The target is a glycosyl transferase of family 2.

Target sequence: MEIRYITPFSTDSHRHGYPNIGGEYNQVISELPDDCWIVLRDGDTMFLTSDWGRQIRQIIEANPDYDLIGCMTNRVGVKEQLWYGEFTEGDISKHIFMAYTAWNDHNVTVKPTNLVAGLCMMFHKSVWAKVGGFPAHDIIFDRVFCSKVLKFGGKIGIAQGLYIFHLYRWGQNNPQISINHLIK

Starting nanobody, numbered sequentially along the chain: QVQLVESGGGLVQAGGSLRLSCAASGFTVSDHIIAWYRQAPGKEREWVAAITNSGGFTRYADSVKGRFTISRDNAKNTVYLQMNSLKPEDTAVYYCNVLINVNPRSAEDYWGQGTQVTVSA

The predicted pose of the binder on its target:
Amino acid sequence: MEIRYITPFSTDSHRHGYPNIGGEYNQVISELPDDCWIVLRDGDTMFLTSDWGRQIRQIIEANPDYDLIGCMTNRVGVKEQLWYGEFTEGDISKHIFMAYTAWNDHNVTVKPTNLVAGLCMMFHKSVWAKVGGFPAHDIIFDRVFCSKVLKFGGKIGIAQGLYIFHLYRWGQNNPQISINHLIK
Amino acid sequence: QVQLVESGGGLVQAGGSLRLSCAASGFTVSDHIIAWYRQAPGKEREWVAAITNSGGFTRYADSVKGRFTISRDNAKNTVYLQMNSLKPEDTAVYYCNVLINVNPRSAEDYWGQGTQVTVSA
């Protein structure tokens, strides 16, 4: 099983009023092998366990009925991906402890959902190809992709044992339900 | 204006066949994923089948796999659901559906009015 990790760079938040993250992902993904798993993640995320690569492989192998898998995190607008709401701890050792605890407690368990945020997504390239990829020039590219996967009869879930750190724009207030930081 | 119009429903005996049609206007069916859903009385709407904008890929619910076939005629801007070996549990109102990105901040589901399929024992 081949896994490819991607983190498209985008500086177009000051261009057109919104970033083209979906289009950037589509271009990178189009150049990858047809038979591979894709793990995309935002540049401000961090895997926290020493075994994160093996853990991801085991999650994928144990859950073949899922077409799209997200993860747990400390800071995201999708509340199902948060254990106890937003965890604003500044000490990374506390997040590392949470990541090992999540793996020990949940292992490869995936919980079904209808939406995962674009901070981390795991899927086979064939799923991306069949649903027609991400929408370009769209600030809700992750919501649209999830809806496309569901429309094609796919199954979405959240890996309960994979907890990652998401830095997310320090010094900006309450971005969880607002997209203003992506528009302006 | 986006519109979906289903037709081809009716009453049929178990083991029989029907072909449903979904005529689309206001968008091109080959540019979108088109799905069929069904809803039996007192139950939630359930996904039945889908065809991708790439035109080559189809997917079916386990309950209909091998009996139903989704297809598309791009010249008529129409999607079909061929239903064979029908069972009483296939009785439902059948809907076609499309998701369209209406602007950078919103995508909307559009539904037809539905067509009734009734399968008698």

All structures and changes in binding described here are predictions, not measurements.

The first variant carries I33L in CDR1 of the binder, where isoleucine rests against the target's V131, K148 and K151. It ranks far lower than the starting design, which remains the reference, meaning the best design so far. No reliable binding pose emerges. Since the two side chains are the same size, the position of the branch probably matters.

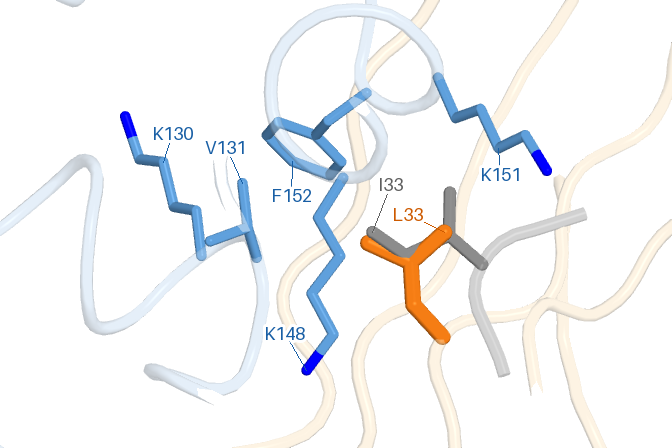
I33L beside target V131, K148 and K151, with the old side chain gray, the new one orange and target residues blue. Here and below, any dashes link polar atoms that lie close in one sampled model; some don't hold up in repeat predictions, and the text doesn't count them.

Next come T58I, R59N, R105W and S106L together. Binder R59 forms a salt bridge with target D67 and contacts F152 and G153, while R105 lies against target I139. T58 and S106 only graze target F152 and I140, respectively. The combination is computed to be strongly unfavorable. The binder cannot be placed with confidence, and no single substitution can be blamed.

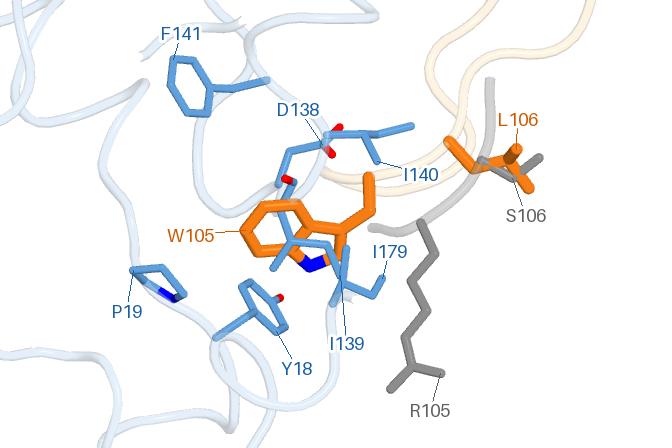
R105W and S106L laid onto the reference pose, near target D138, I139 and I140.

R59N is now made alone, replacing the CDR2 arginine that pairs with target D67. This variant also ranks far lower and has no dependable pose, so one substitution suffices for a large loss. Asparagine, short and neutral, presumably cannot stand in for the salt bridge.

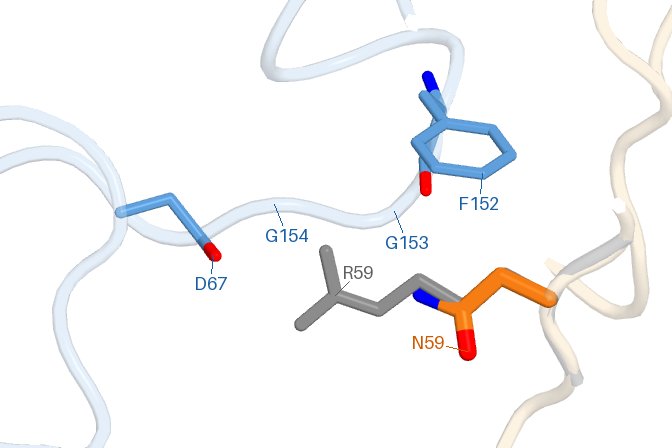
R59N laid onto the reference pose, with target D67, F152 and G153.

Another variant combines A50S, T52N, A107T and D109R. Binder A50 and T52 contact target F152, with T52 also reaching K130. A107 brushes target I140 and V144, and D109 forms a salt bridge with target K151. The set ranks far lower, with no trustworthy pose. Arginine may repel target K151, but that effect is not isolated.

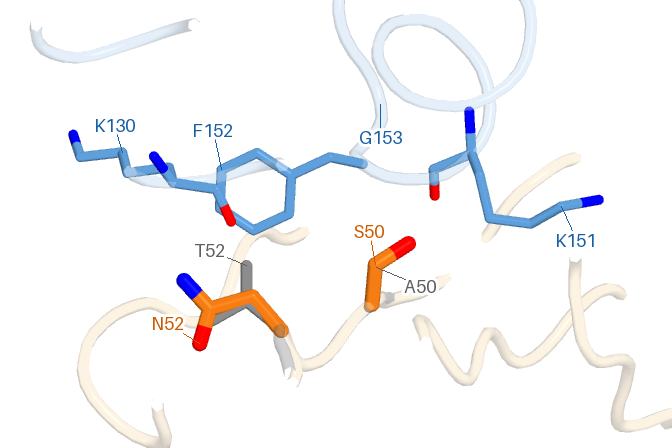
T52N and A50S superimposed on the reference pose, near target K130 and F152.

A35V, F57L, L99I and A107P alter four nonpolar binder residues. A35 touches target K151, F57 meets target K130 and F152, L99 contacts target S147, and A107 skims target I140 and V144. The result is computed to be highly unfavorable, and the pose is uncertain. Altered packing or proline's constraint on CDR3 could be responsible.

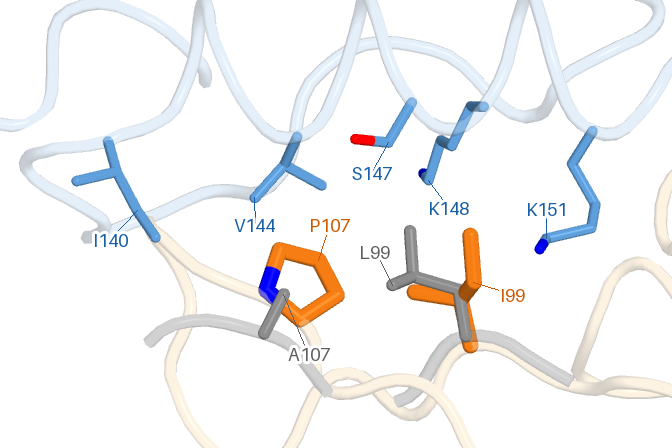
A107P and L99I placed on the reference pose, near target I140, V144 and S147.

The next set is T52S, F57Y, N101I and R105Y. In CDR2, T52 and F57 both lie against target K130 and F152. In CDR3, N101 hydrogen-bonds to target D138 and R105 contacts target I139. This variant ranks higher and becomes the reference.

Y57 keeps both contacts, while S52 touches the same pair only lightly. I101 trades the hydrogen bond for packing against target P135 and V144. Y105 contacts target I139 and I183 and hydrogen-bonds to the backbone of L182. Covering more nonpolar surface plausibly helps, although the four substitutions share the credit.

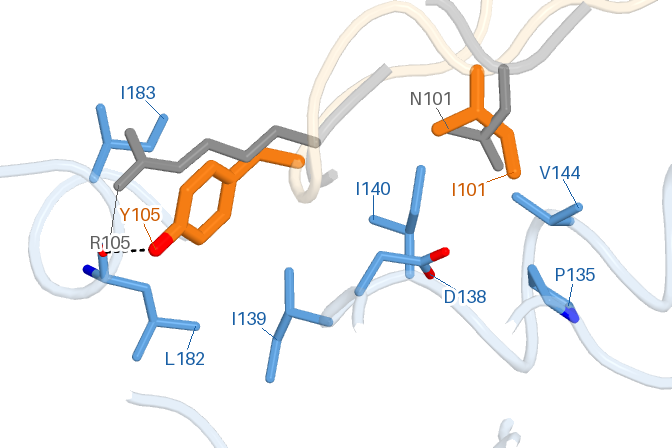
R105Y and N101I with target P135, I139, V144, L182 and I183.

On this background, A50S, Y57R and R59K change three binder residues around target F152, including the partner of target D67, while S106I changes one that grazes target I140. The variant ranks far lower and yields no credible pose. Keeping a positive charge at binder position 59 is not enough in this combination.

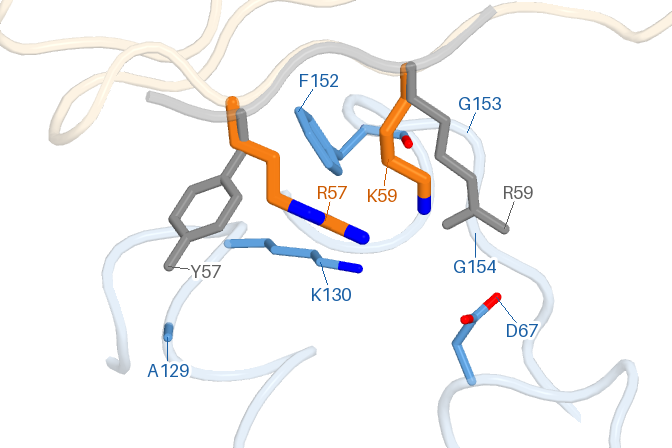
R59K and Y57R laid onto the reference pose, near target D67, K130 and F152.

N97Y replaces a CDR3 asparagine that lies against target K151 and hydrogen-bonds to it. The substitution is computed to be very unfavorable, leaving the binder's placement unresolved. Several binder residues already surround that lysine, so there is probably little room for an aromatic ring.

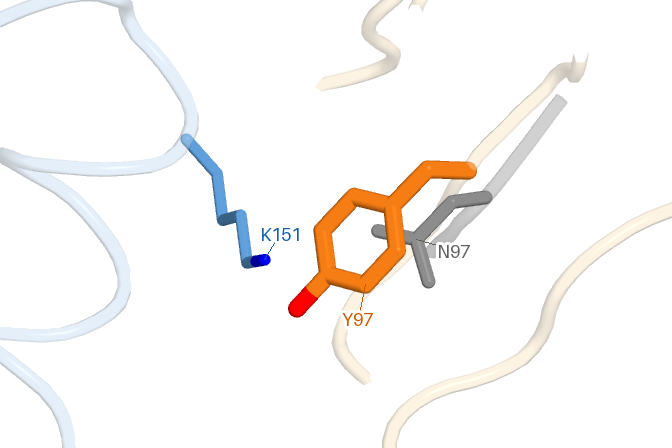
N97Y beside target K151.

A107M lengthens a CDR3 side chain that only just reaches target I140 and V144. It is computed to be favorable and is carried forward into the reference. Methionine now lies along target R143, V144 and S147. Its long, flexible chain likely fills space against this helix that alanine leaves empty.

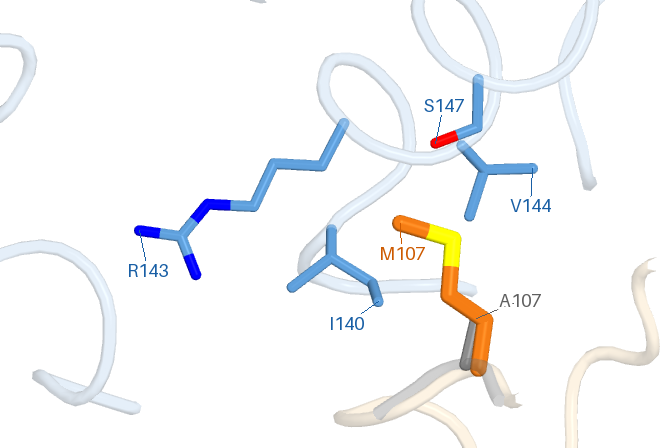
A107M with target I140, R143, V144 and S147.

T58L alters a CDR2 residue in marginal contact with target F152. The ranking is essentially unchanged, and the reference keeps threonine. Leucine makes the same glancing contact, which suggests that this side chain contributes little. Binder R59 loses its contact with target G153 at no evident cost.

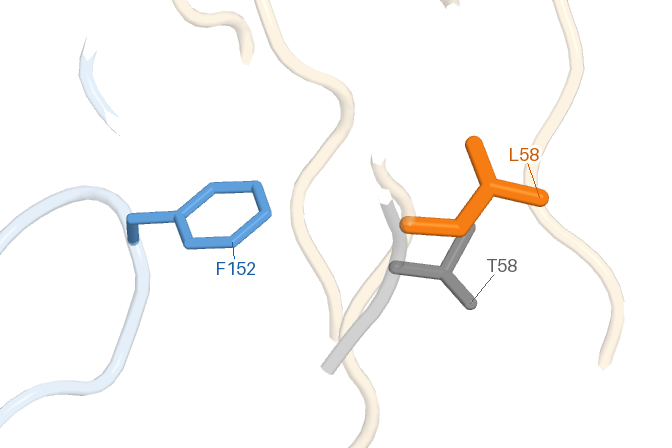
T58L beside target F152.

A50V, S52I and Y57I place branched aliphatic side chains at three binder positions touching target F152, and M107Q replaces the methionine on target R143, V144 and S147. Together they rank far lower, without a reliable pose. Crowding around F152 and added polarity beside V144 are both possible causes.

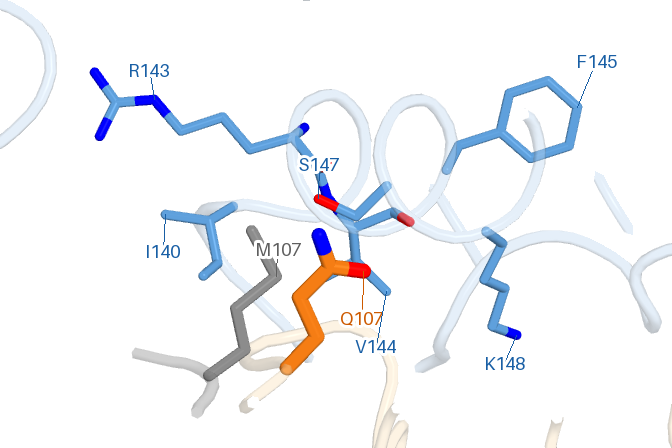
M107Q superimposed on the reference pose, near target R143, V144 and S147.

R59S shortens the binder residue that pairs with target D67 and touches F152 and G153. It is computed to be strongly unfavorable. Serine still contacts target F152 and hydrogen-bonds to its backbone, but the salt bridge disappears, the pose shifts, and binder I33 loses contact with F152. The new hydrogen bond apparently cannot replace arginine's anchoring role.

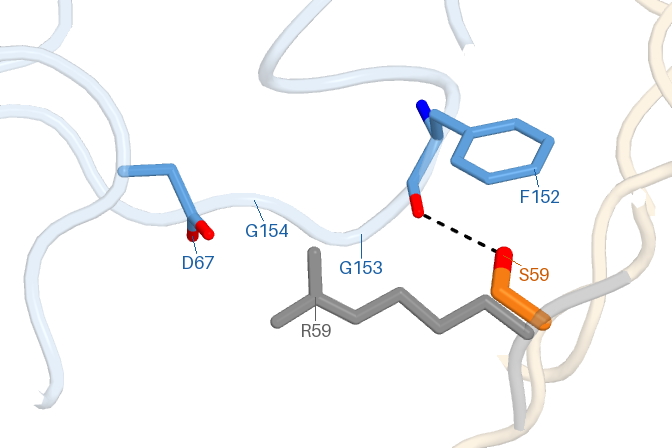
R59S with target D67, F152 and G153.

Y57V removes the binder ring that rests on target K130 and F152. The variant ranks far lower. Valine retains only the F152 contact. Elsewhere, binder S54 gains a hydrogen bond to the backbone of target A129, and R59 loses target G153. That last loss is tolerated with T58L, so the missing reach and surface of the ring are the likelier cause.

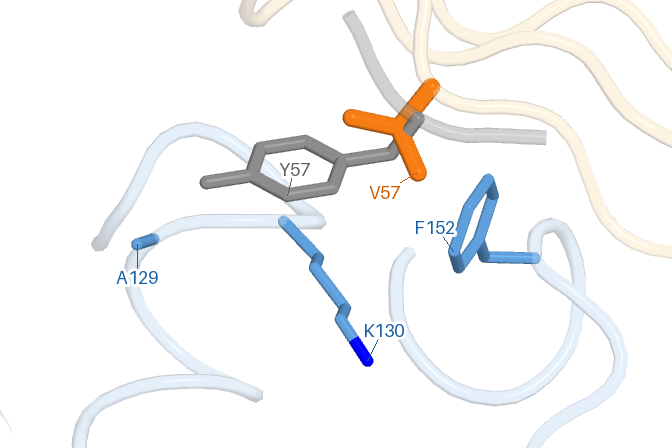
Y57V with target A129, K130 and F152.

L99D puts a negative charge in CDR3 where leucine contacts target S147. This variant ranks higher and takes over as the reference. Aspartate hydrogen-bonds to target S147, lies against K151 and forms a salt bridge with it. Matching the hydroxyl and the positive charge seems to outweigh two lost contacts, binder R59 with target G153 and binder M107 with target R143.

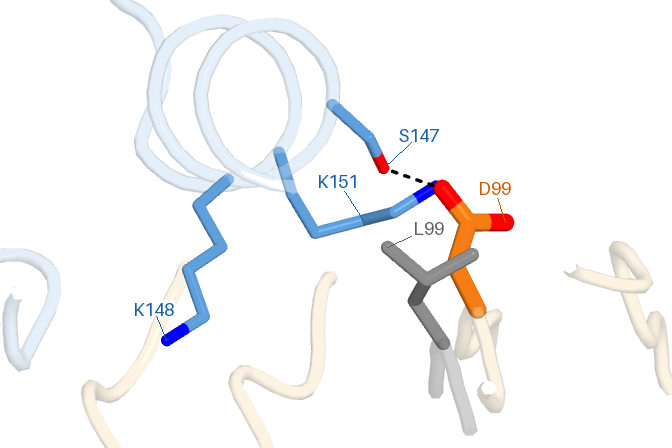
L99D with target S147, K148 and K151.

A50M enlarges the small CDR2 residue that sits against target F152. The change is computed to be highly unfavorable, and no convincing pose is found. Unlike the alanine originally at binder position 107, this one is already in close contact, so methionine probably has nowhere to fit.

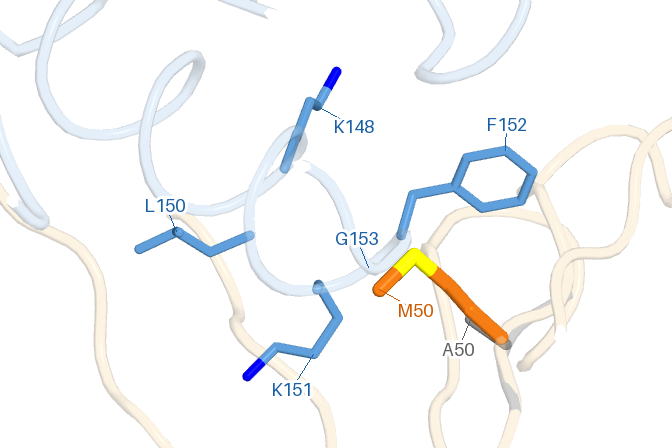
A50M laid onto the reference pose, near target K151, F152 and G153.

R59L, N97W, I101R and Y105E are made together. In the reference, R59 pairs with target D67 and N97 hydrogen-bonds to target K151. I101 contacts target P135, D138 and V144, while Y105 contacts target I139 and L182 through K184. The variant ranks far lower, with its pose in doubt. This agrees with the single substitutions at 59 and 97 but says little about 101 or 105.

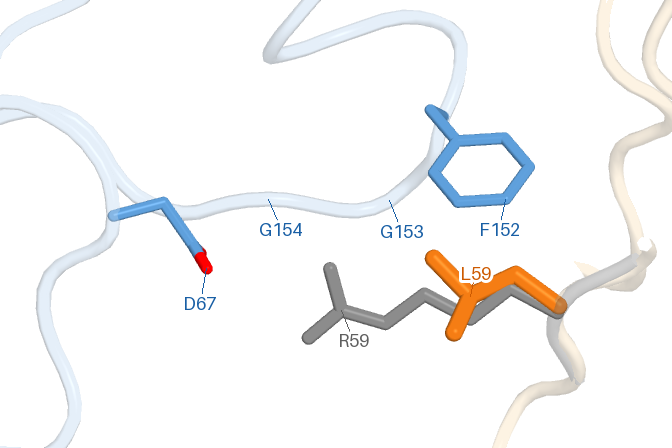
R59L placed on the reference pose, near target D67 and F152.

N103K changes a CDR3 residue that only brushes target D138. It is computed to be unfavorable. Lysine finds no lasting partner, even in that aspartate. Binder I101 loses its contacts with target P135 and D138, and binder P104 loses its backbone hydrogen bond to target I139. The asparagine may therefore help hold the loop in shape.

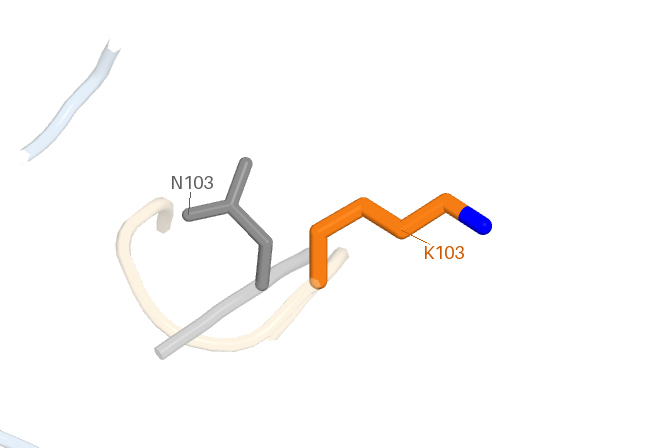
N103K, with no target residue close enough to be drawn.

R59Y puts an aromatic ring in place of the binder arginine that engages target D67 and F152. It ranks far lower and gives no dependable pose. As with asparagine and serine, loss of the salt bridge is the likely reason.

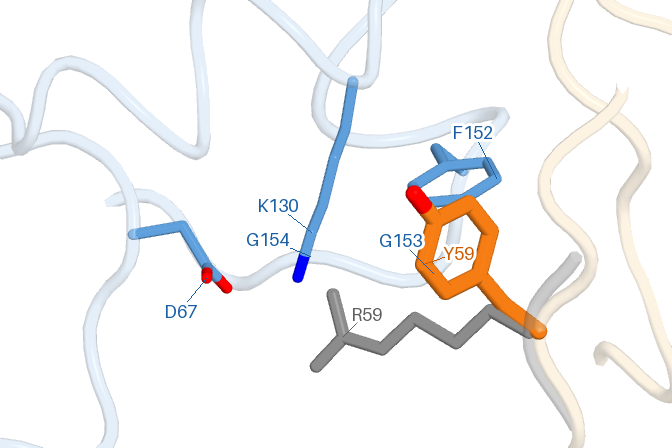
R59Y laid onto the reference pose, near target D67, K130 and F152.

The best design overall carries T52S, F57Y, L99D, N101I, R105Y and A107M. It ranks far higher than the starting design, and its interface is predicted with confidence.

Final sequence: QVQLVESGGGLVQAGGSLRLSCAASGFTVSDHIIAWYRQAPGKEREWVAAISNSGGYTRYADSVKGRFTISRDNAKNTVYLQMNSLKPEDTAVYYCNVDIIVNPYSMEDYWGQGTQVTVSA

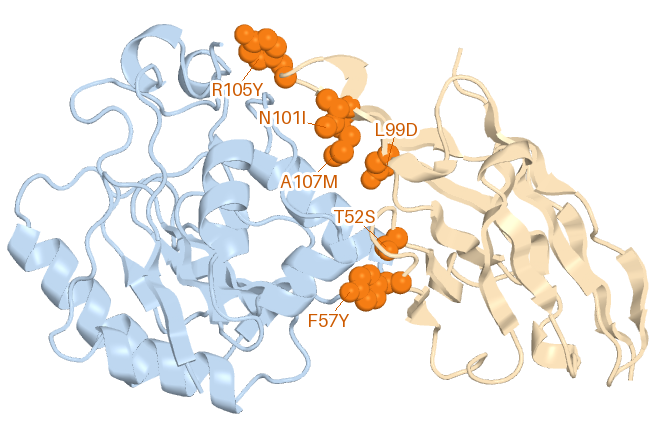
The whole final complex, with the target pale blue, the binder pale orange and side chains that differ from the start as orange spheres.

The predictions favor a binder that surrounds target K151 and F152. The lysine is best met by acidic residues at binder positions 99 and 109 and a compact hydrogen-bonding asparagine at 97, with I33 and A35 alongside and framework W47 bonding to its backbone. Around F152, the favored binder has small residues at 50 and 52, an aromatic ring at 57, and arginine at 59 to reach target D67.

Further along CDR3, the predictions favor methionine at 107 against target V144 and S147, and a loop shape that preserves the backbone hydrogen bonds from P104 to target I139 and I140. Isoleucine at 101 and tyrosine at 105 cover nearby nonpolar surface, though they are supported only as part of a group. The binder changes predicted to be worth avoiding are replacing R59, adding bulk at 50 or 97, removing the ring at 57, moving the branch at 33, and placing lysine at 103.